Client: My target is a DUF3006 domain-containing protein from Thermotogota, possibly just one domain of it. Its sequence is: MSDCEKLLEKIAERFGCKVWVCEKIGKRISHIPGLKAGEERFLPPMVGFEDEKYVVFVQADEMSDQLKDMCEKVIECVRSDRKDRTPPRKGDS

My starting nanobody is: QLQLVETGGGLVKPGGSLRLSCVVSGFSVSDYYMAWVRQAPGKELEWVSTIDQDTGDKYYEDSVRGRFTISTDNAKNTLYLQMSSLKPEDTAVYYCARLFWDENTKRYLATPWGQGTQVTVSS

Modelled complex:
């Protein structure tokens, strides 16, 4: 299990939420295989954090600042893990 | 960073009008399908209206058709909802939302982004 998958599991457990990561392709999104955690909540998805390439969706009762911060860490993890494909631009960190 | 700020809500009598605004930073409203959704206390989130920026088409939930008008000002990166003939049933927190087309499920995900703006229709 990757470090990013472990981080997602921690988020799901700590906040009682479903969380998953998608790649952005223009206006479309596609789930990155393996990057999800938590049980389906049947709540509207919210964006926990996103950058130009990735978005973290969350189904939770509320979007606390702590949850947003951890979603940002997920994006940092995903960008680091996939660095060979698209290195981050300076200033986007 | 990415931010959506809804404003324009308030207390209004039945039959009244309000104009909601959603000022967006962090992405261009012209790049996405944009929507208004609402949630009354103790109820599920309800879709209200969508604008398709590629075609200019506007879609409305049946209960608001003819009373509400969705629009954008792309130069100000702002989404609007003009509400008229307001009814007590329209009482809710209104959120602007971005729609994502999900390649895996072949459905749109609607993501409310801001704190919303409270609309209360009461005598």
């Amino acid at each position: 299990m990757s470090d990013c998958e472990k981080l997602l599991e921690k988020i799901a457990e700590r906040f009682g939420c479903k969380v998953w990561v998608c790649e952005k392709i223009g206006k479309r999104i596609s789930h990155i295989p393996g990057l999800k955690a938590g049980e389906e909540r049947f709540l509207p998805p919210m964006v926990g954090f996103e950058d130009e390439k990735y978005v973290v969706f969350v189904q939770a009762d509320e979007m606390s600042d702590q949850l947003k911060d951890m979603c940002e860490k997920v994006i940092e993890c995903v960008r680091s893990d996939r660095k060979d494909r698209t290195p981050p631009r300076k200033g986007d960190s | 960073q990415l931010q959506l700020v809804e404003t324009g809500g308030g207390l209004v009598k039945p039959g009244g009008s309000l104009r909601l605004s959603c000022v967006v930073s962090g992405f261009s409203v012209s790049d996405y399908y944009m929507a208004w959704v609402r949630q009354a206390p103790g109820k599920e989130l309800e879709w209200v209206s969508t604008i398709d920026q590629d075609t200019g088409d506007k879609y409305y939930e049946d209960s608001v058709r003819g009373r509400f008008t969705i629009s954008t000002d792309n130069a100000k990166n702002t989404l609007y909802l003009q509400m008229s003939s307001l009814k007590p049933e329209d009482t809710a927190v209104y959120y602007c939302a971005r729609l994502f087309w999900d390649e895996n499920t072949k459905r749109y995900l609607a993501t409310p982004w801001g704190q919303g703006t409270q609309v209360t229709v009461s005598s």

What does the site look like?

Consultant: It is mostly beta strands, where the target's hydrophobic I29, V47 and F57 sit alongside its charged K27, R28 and E50. The nanobody meets it chiefly through its CDR3 loop. All structures and binding changes here are computed, and none is confirmed by measurement.

Client: Take each candidate against the current lead, meaning the best design so far. Is the nanobody with R98K and D102F a poorer binder than the start?

Consultant: Yes, it is predicted to be poorer. In CDR3, R98 forms a salt bridge with target E50, and D102 rests against target I29. The candidate cannot be placed reliably on the target, so its contacts are unknown, and neither mutation can be blamed alone.

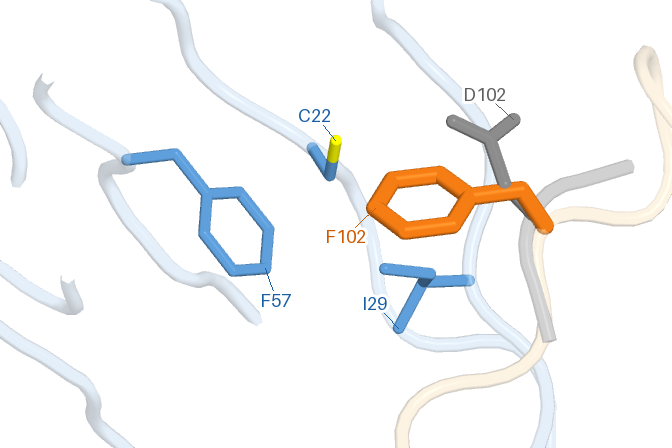
D102F is shown near target C22, I29 and F57, with the old side chain gray, the new one orange and target residues blue. In every panel, a dashed line is a polar contact in that particular model; the text follows the consensus of the predictions, so the two can differ.

Client: What is your best estimate for Y32W with D54S: do they strengthen, weaken or preserve binding?

Consultant: They preserve it, by this estimate, so the lead stays. In CDR1, Y32 only grazes target K24 and K27, whereas tryptophan lies against K27. In CDR2, serine gives up D54's salt bridge to that same lysine. A gain and a loss may be cancelling.

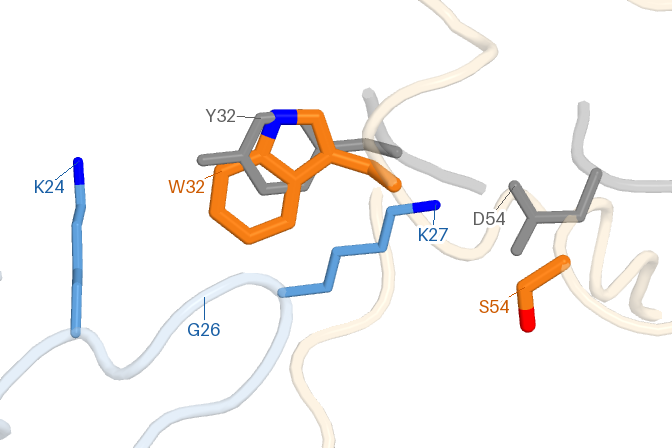
Y32W and D54S are shown with target K24, G26 and K27.

Client: After S30G and F100V, does the nanobody bind more or less avidly?

Consultant: Far less avidly, the prediction suggests. Binder S30 in CDR1 hardly reaches target K27, but F100 in CDR3 sits against target I29 and F57. No dependable pose emerges for the candidate. Losing a large ring from that hydrophobic patch is the likelier cause, though the pairing leaves this unproven.

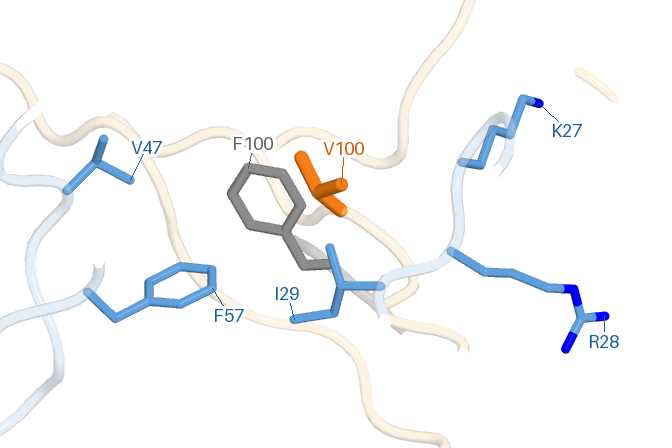
F100V is laid onto the earlier pose, with target K27, R28, I29, V47 and F57.

Client: Is the D102K candidate a poorer binder than the current lead?

Consultant: Yes, a poorer one, as modelled. Both aspartate and lysine contact target I29, so the contacts do not explain the difference. A long, positive side chain may be unwelcome beside a stretch of target that already carries K27 and R28.

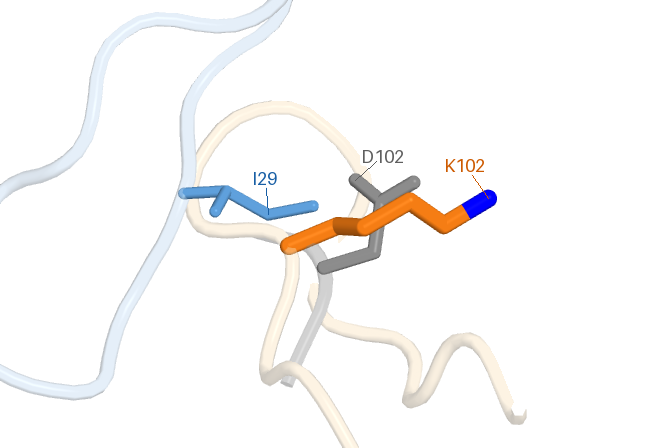
D102K is shown with target I29.

Client: Would you estimate that L109I strengthens, weakens or preserves binding?

Consultant: Strengthens, by this estimate, and it becomes the current lead. Either side chain at this CDR3 position meets target P45 and F57, but isoleucine branches closer to the backbone and may seat the loop differently. Binder S30 gains a backbone hydrogen bond to target K27, D54 settles against that lysine, and F100 reaches target K24. Meanwhile binder L45, T111 and W113 lose touch with target P44, F57 and V47, respectively.

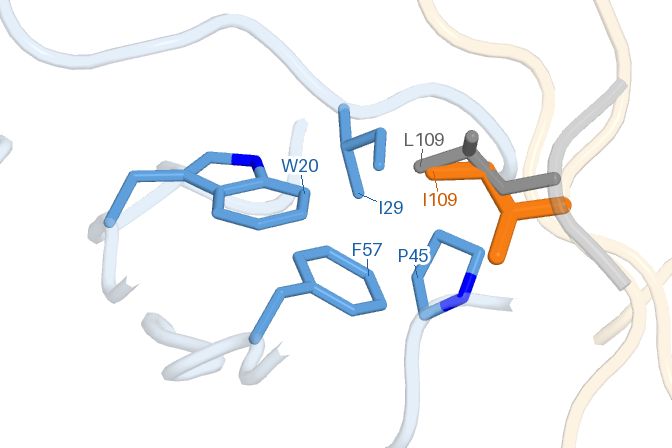
L109I is shown with target W20, I29, P45 and F57.

Client: After I109F, is binding more or less avid?

Consultant: Less avid, by prediction, so isoleucine stays. Phenylalanine keeps target P45 and F57 and adds I29, while binder L2 and T111 also gain contacts. However, binder F100 comes off target F57, and the newly gained contacts with target K27 disappear. The bigger ring may be competing with F100 for the same patch.

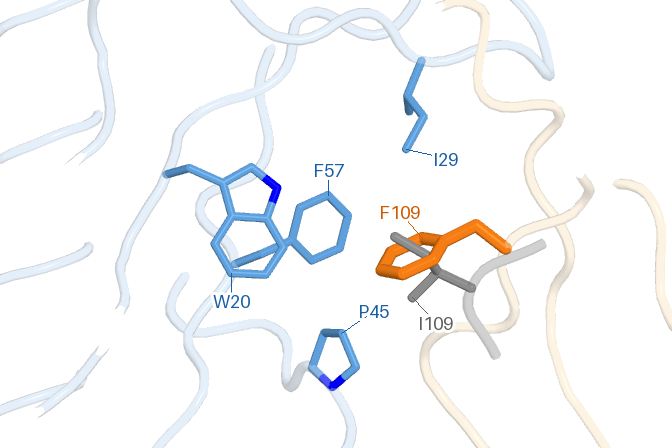
I109F is shown with target W20, I29, P45 and F57.

Client: Is the Y32N candidate a poorer binder than the current lead?

Consultant: No, it is predicted to be equivalent, and is not carried forward. Tyrosine hydrogen-bonds to target K24 in this lead, while the shorter asparagine merely brushes target K27. That bond seems to add little, perhaps because water can replace it.

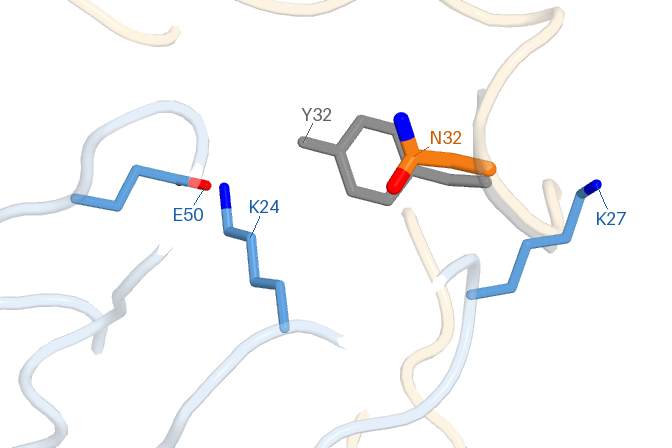
Y32N is shown with target K24, K27 and E50.

Client: Could you estimate whether D102V strengthens, weakens or preserves binding?

Consultant: It is expected to strengthen it, and joins L109I in the current lead. Valine lies against target I29 as aspartate does, but a compact hydrocarbon plausibly suits that neighbour better than either aspartate or lysine. Binder N104 also gains a hydrogen bond to target S30, T111 moves from target V47 to F57, and F100 leaves target K24.

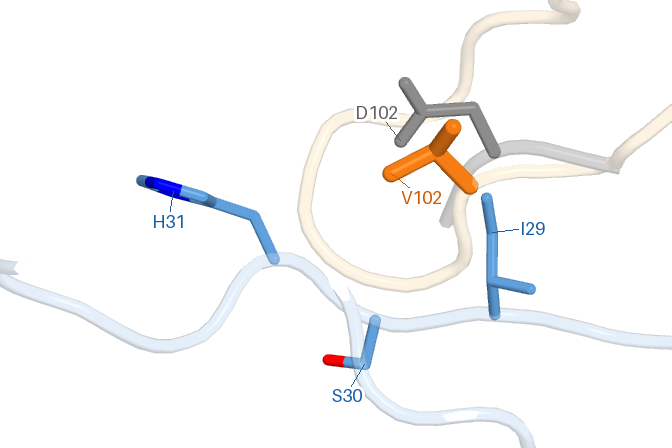
D102V is shown with target I29, S30 and H31.

Client: With N104L, does the nanobody bind more or less avidly?

Consultant: Much less avidly, as computed. N104 in CDR3 nestles against target S30 and H31, hydrogen-bonding to the serine and to the histidine's backbone. Leucine is similar in size but cannot make those bonds, and it keeps no lasting contact. The polar amide appears to be what matters.

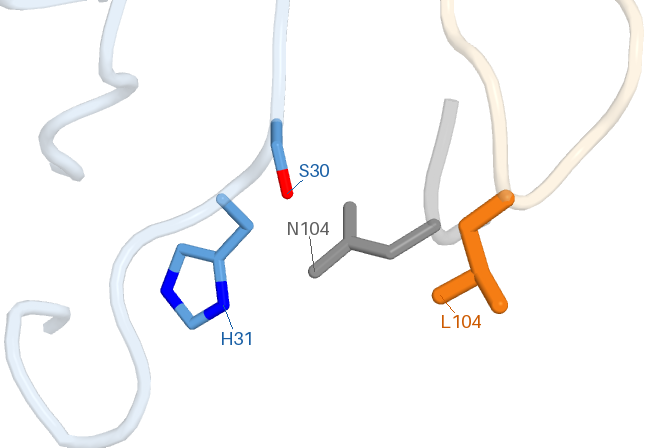
N104L is shown with target S30 and H31.

Client: Does D54K make a poorer binder than the current lead?

Consultant: Yes, the prediction is poorer. Lysine still touches target K27, but the aspartate's salt bridge is gone. Replacing an attraction with two neighbouring positive charges probably accounts for the decline.

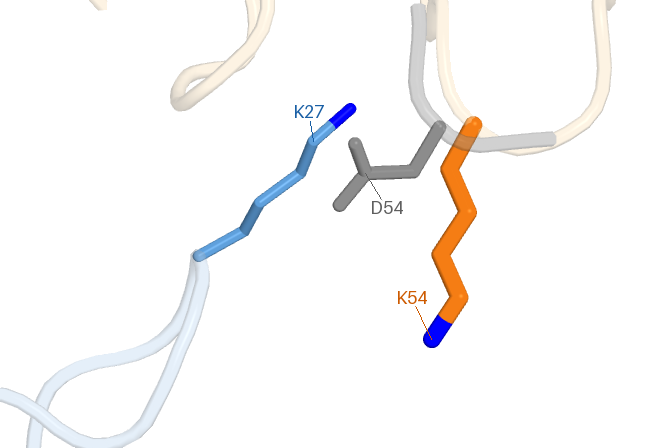
D54K is shown with target K27.

Client: What is your estimate for T111D: stronger, weaker or preserved binding?

Consultant: Preserved, by this estimate, so the lead is unchanged. In CDR3, threonine leans on target F57. Aspartate instead meets target M46 and V47 and hydrogen-bonds to the V47 backbone, while binder F100 also reaches V47. These new contacts bring no clear benefit here.

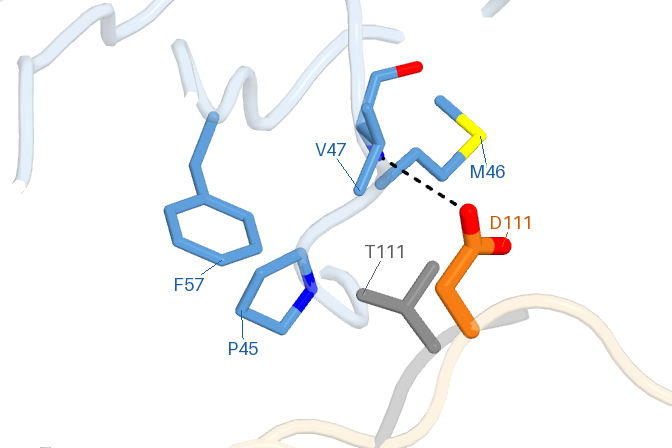
T111D is shown with target P45, M46, V47 and F57.

Client: After Q53S and T111D together, is binding more or less avid?

Consultant: More avid, the prediction indicates, and both enter the current lead. D111 again trades target F57 for M46 and V47, including the backbone bond. In CDR2, Q53 has no stable contact and serine only skims target K27, but neighbouring D52 now presses against that lysine. Since T111D alone looks neutral, Q53S seems to make the difference, perhaps by leaving D52 more room. Whether it helps without T111D is unknown.

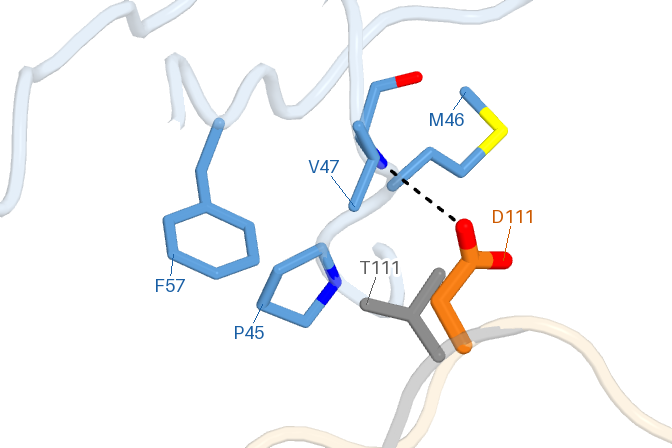
T111D is shown in this paired candidate with target P45, M46, V47 and F57.

Client: Is the candidate with S53M and N104L a poorer binder than the current lead?

Consultant: Yes, far poorer by prediction. It replaces a serine at the fringe of target K27 and the asparagine bonded to target S30 and H31, and no trustworthy pose results. N104L alone is very damaging in an earlier lead, so it may suffice here, leaving methionine's effect unresolved.

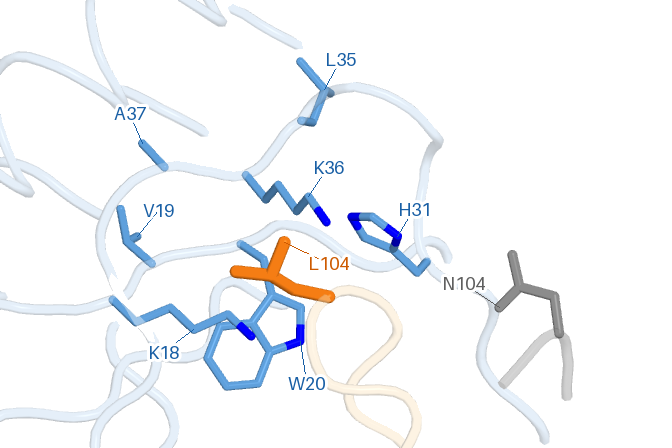
N104L is laid onto the earlier pose, with target residues including W20, H31 and L35.

Client: Would you expect W101V to strengthen, weaken or preserve binding?

Consultant: I expect it to preserve binding, and the lead keeps tryptophan. Both residues, in CDR3, touch target R28 and form a backbone-to-backbone hydrogen bond with target I29, which needs no particular side chain. Elsewhere, binder F100 and E103 gain contacts, while Y32 and N104 lose their bonds to target E50 and S30.

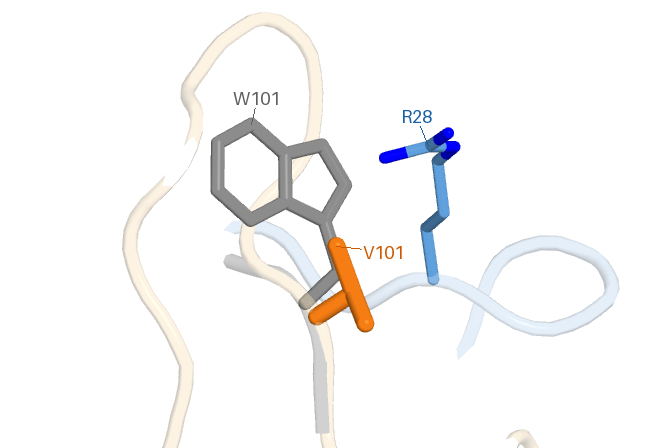
W101V is shown with target R28.

Client: And after W101Y, does it bind more or less avidly?

Consultant: Apparently neither; modelled binding looks unchanged, and the lead stands. Tyrosine loses the contact with target R28 but keeps the backbone bond to I29, and binder V102 picks up target S30. This again suggests that position 101 works mainly through its backbone.

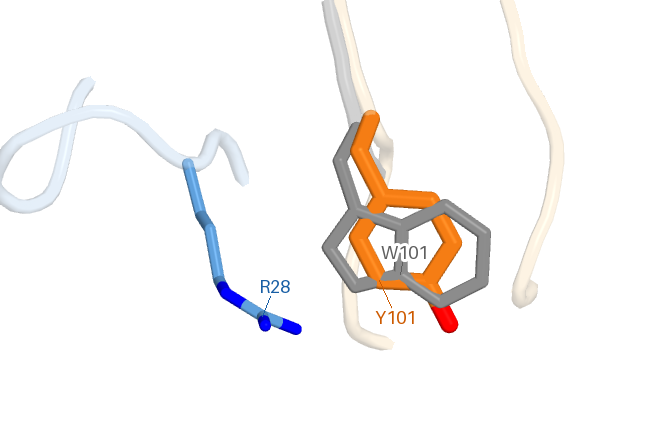
W101Y is shown with target R28.

Client: Is the D52G candidate a poorer binder than the current lead?

Consultant: Yes, it is computed to be poorer. D52 in CDR2 lies against target K27 and forms a salt bridge with it. Glycine has no side chain and holds no contact, so the lost charge pairing is the likely cause, possibly along with a looser loop.

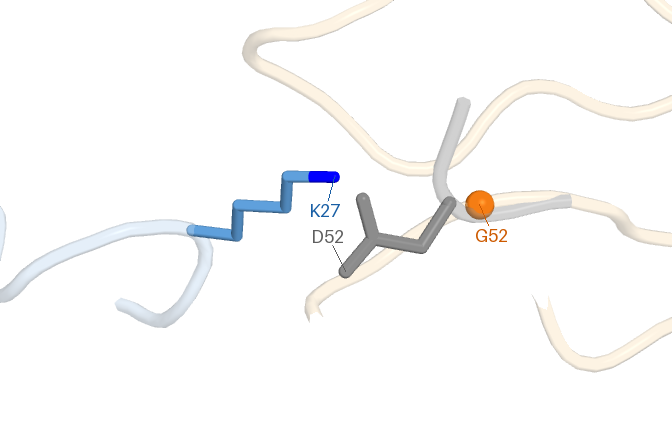
D52G is shown with target K27.

Client: What is your best estimate for Y32W with D54K: is binding strengthened, weakened or preserved?

Consultant: Greatly weakened, by this estimate, and the nanobody shifts on the target. Y32's hydrogen bonds to target K24 and E50 give way to faint tryptophan contacts with target E40 and Q59. Position 54 leaves target K27, and binder N104 loses its bond to target S30. D54K is unfavourable alone in an earlier lead, so repulsion may contribute, but the two effects cannot be separated here.

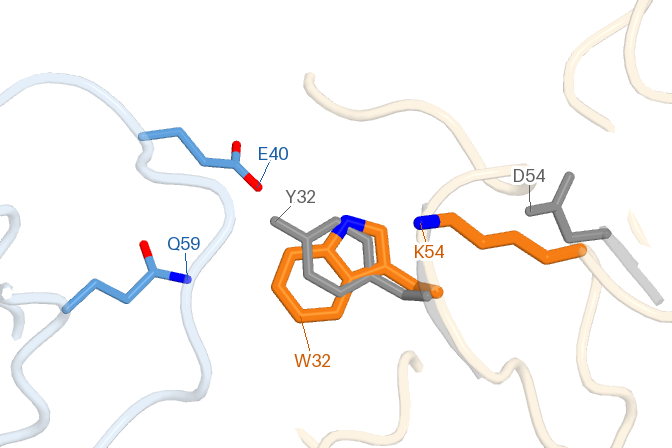
Y32W and D54K are shown with target E40 and Q59, with the old binder laid onto the new pose.

Client: Which design comes out best overall?

Consultant: The one carrying Q53S, D102V, L109I and T111D. It is predicted to bind far better than the start, with a confidently modelled interface. Its sequence is: QLQLVETGGGLVKPGGSLRLSCVVSGFSVSDYYMAWVRQAPGKELEWVSTIDSDTGDKYYEDSVRGRFTISTDNAKNTLYLQMSSLKPEDTAVYYCARLFWVENTKRYIADPWGQGTQVTVSS

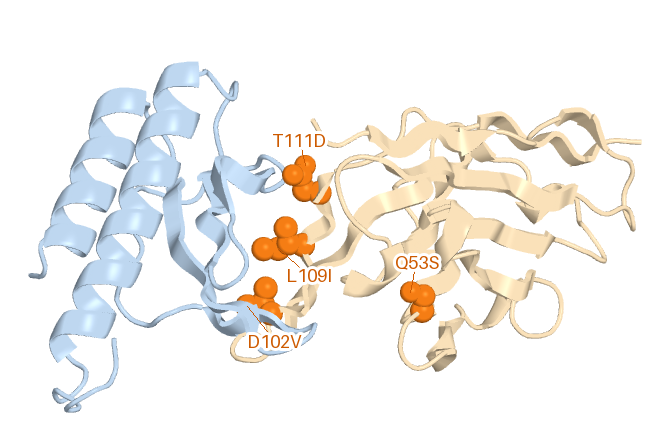
The whole complex is shown with the target pale blue, the binder pale orange and the side chains that differ from the start as orange spheres.

Client: So what does this target want from a binder?

Consultant: The predictions favor a CDR3 that covers target I29, P45, V47 and F57 with well-fitted hydrophobic side chains: aromatic F100 and the compact, branched V102 and I109. Around them, they favor N104's amide against target S30 and H31. The best model also has binder R98 and E103 paired with target E50 and R28, and backbone bonds from positions 101 and 103 to target I29. In CDR2, the preference is for acidic residues facing target K27, with a small serine at 53 helping in the company of D111.

Position 101 tolerates valine or tyrosine, and 32 shows some latitude. The predictions argue against lysine at 54 or 102, phenylalanine at 109, removing the acid at 52, probably shrinking F100, and especially trading N104's hydrogen bonds for leucine.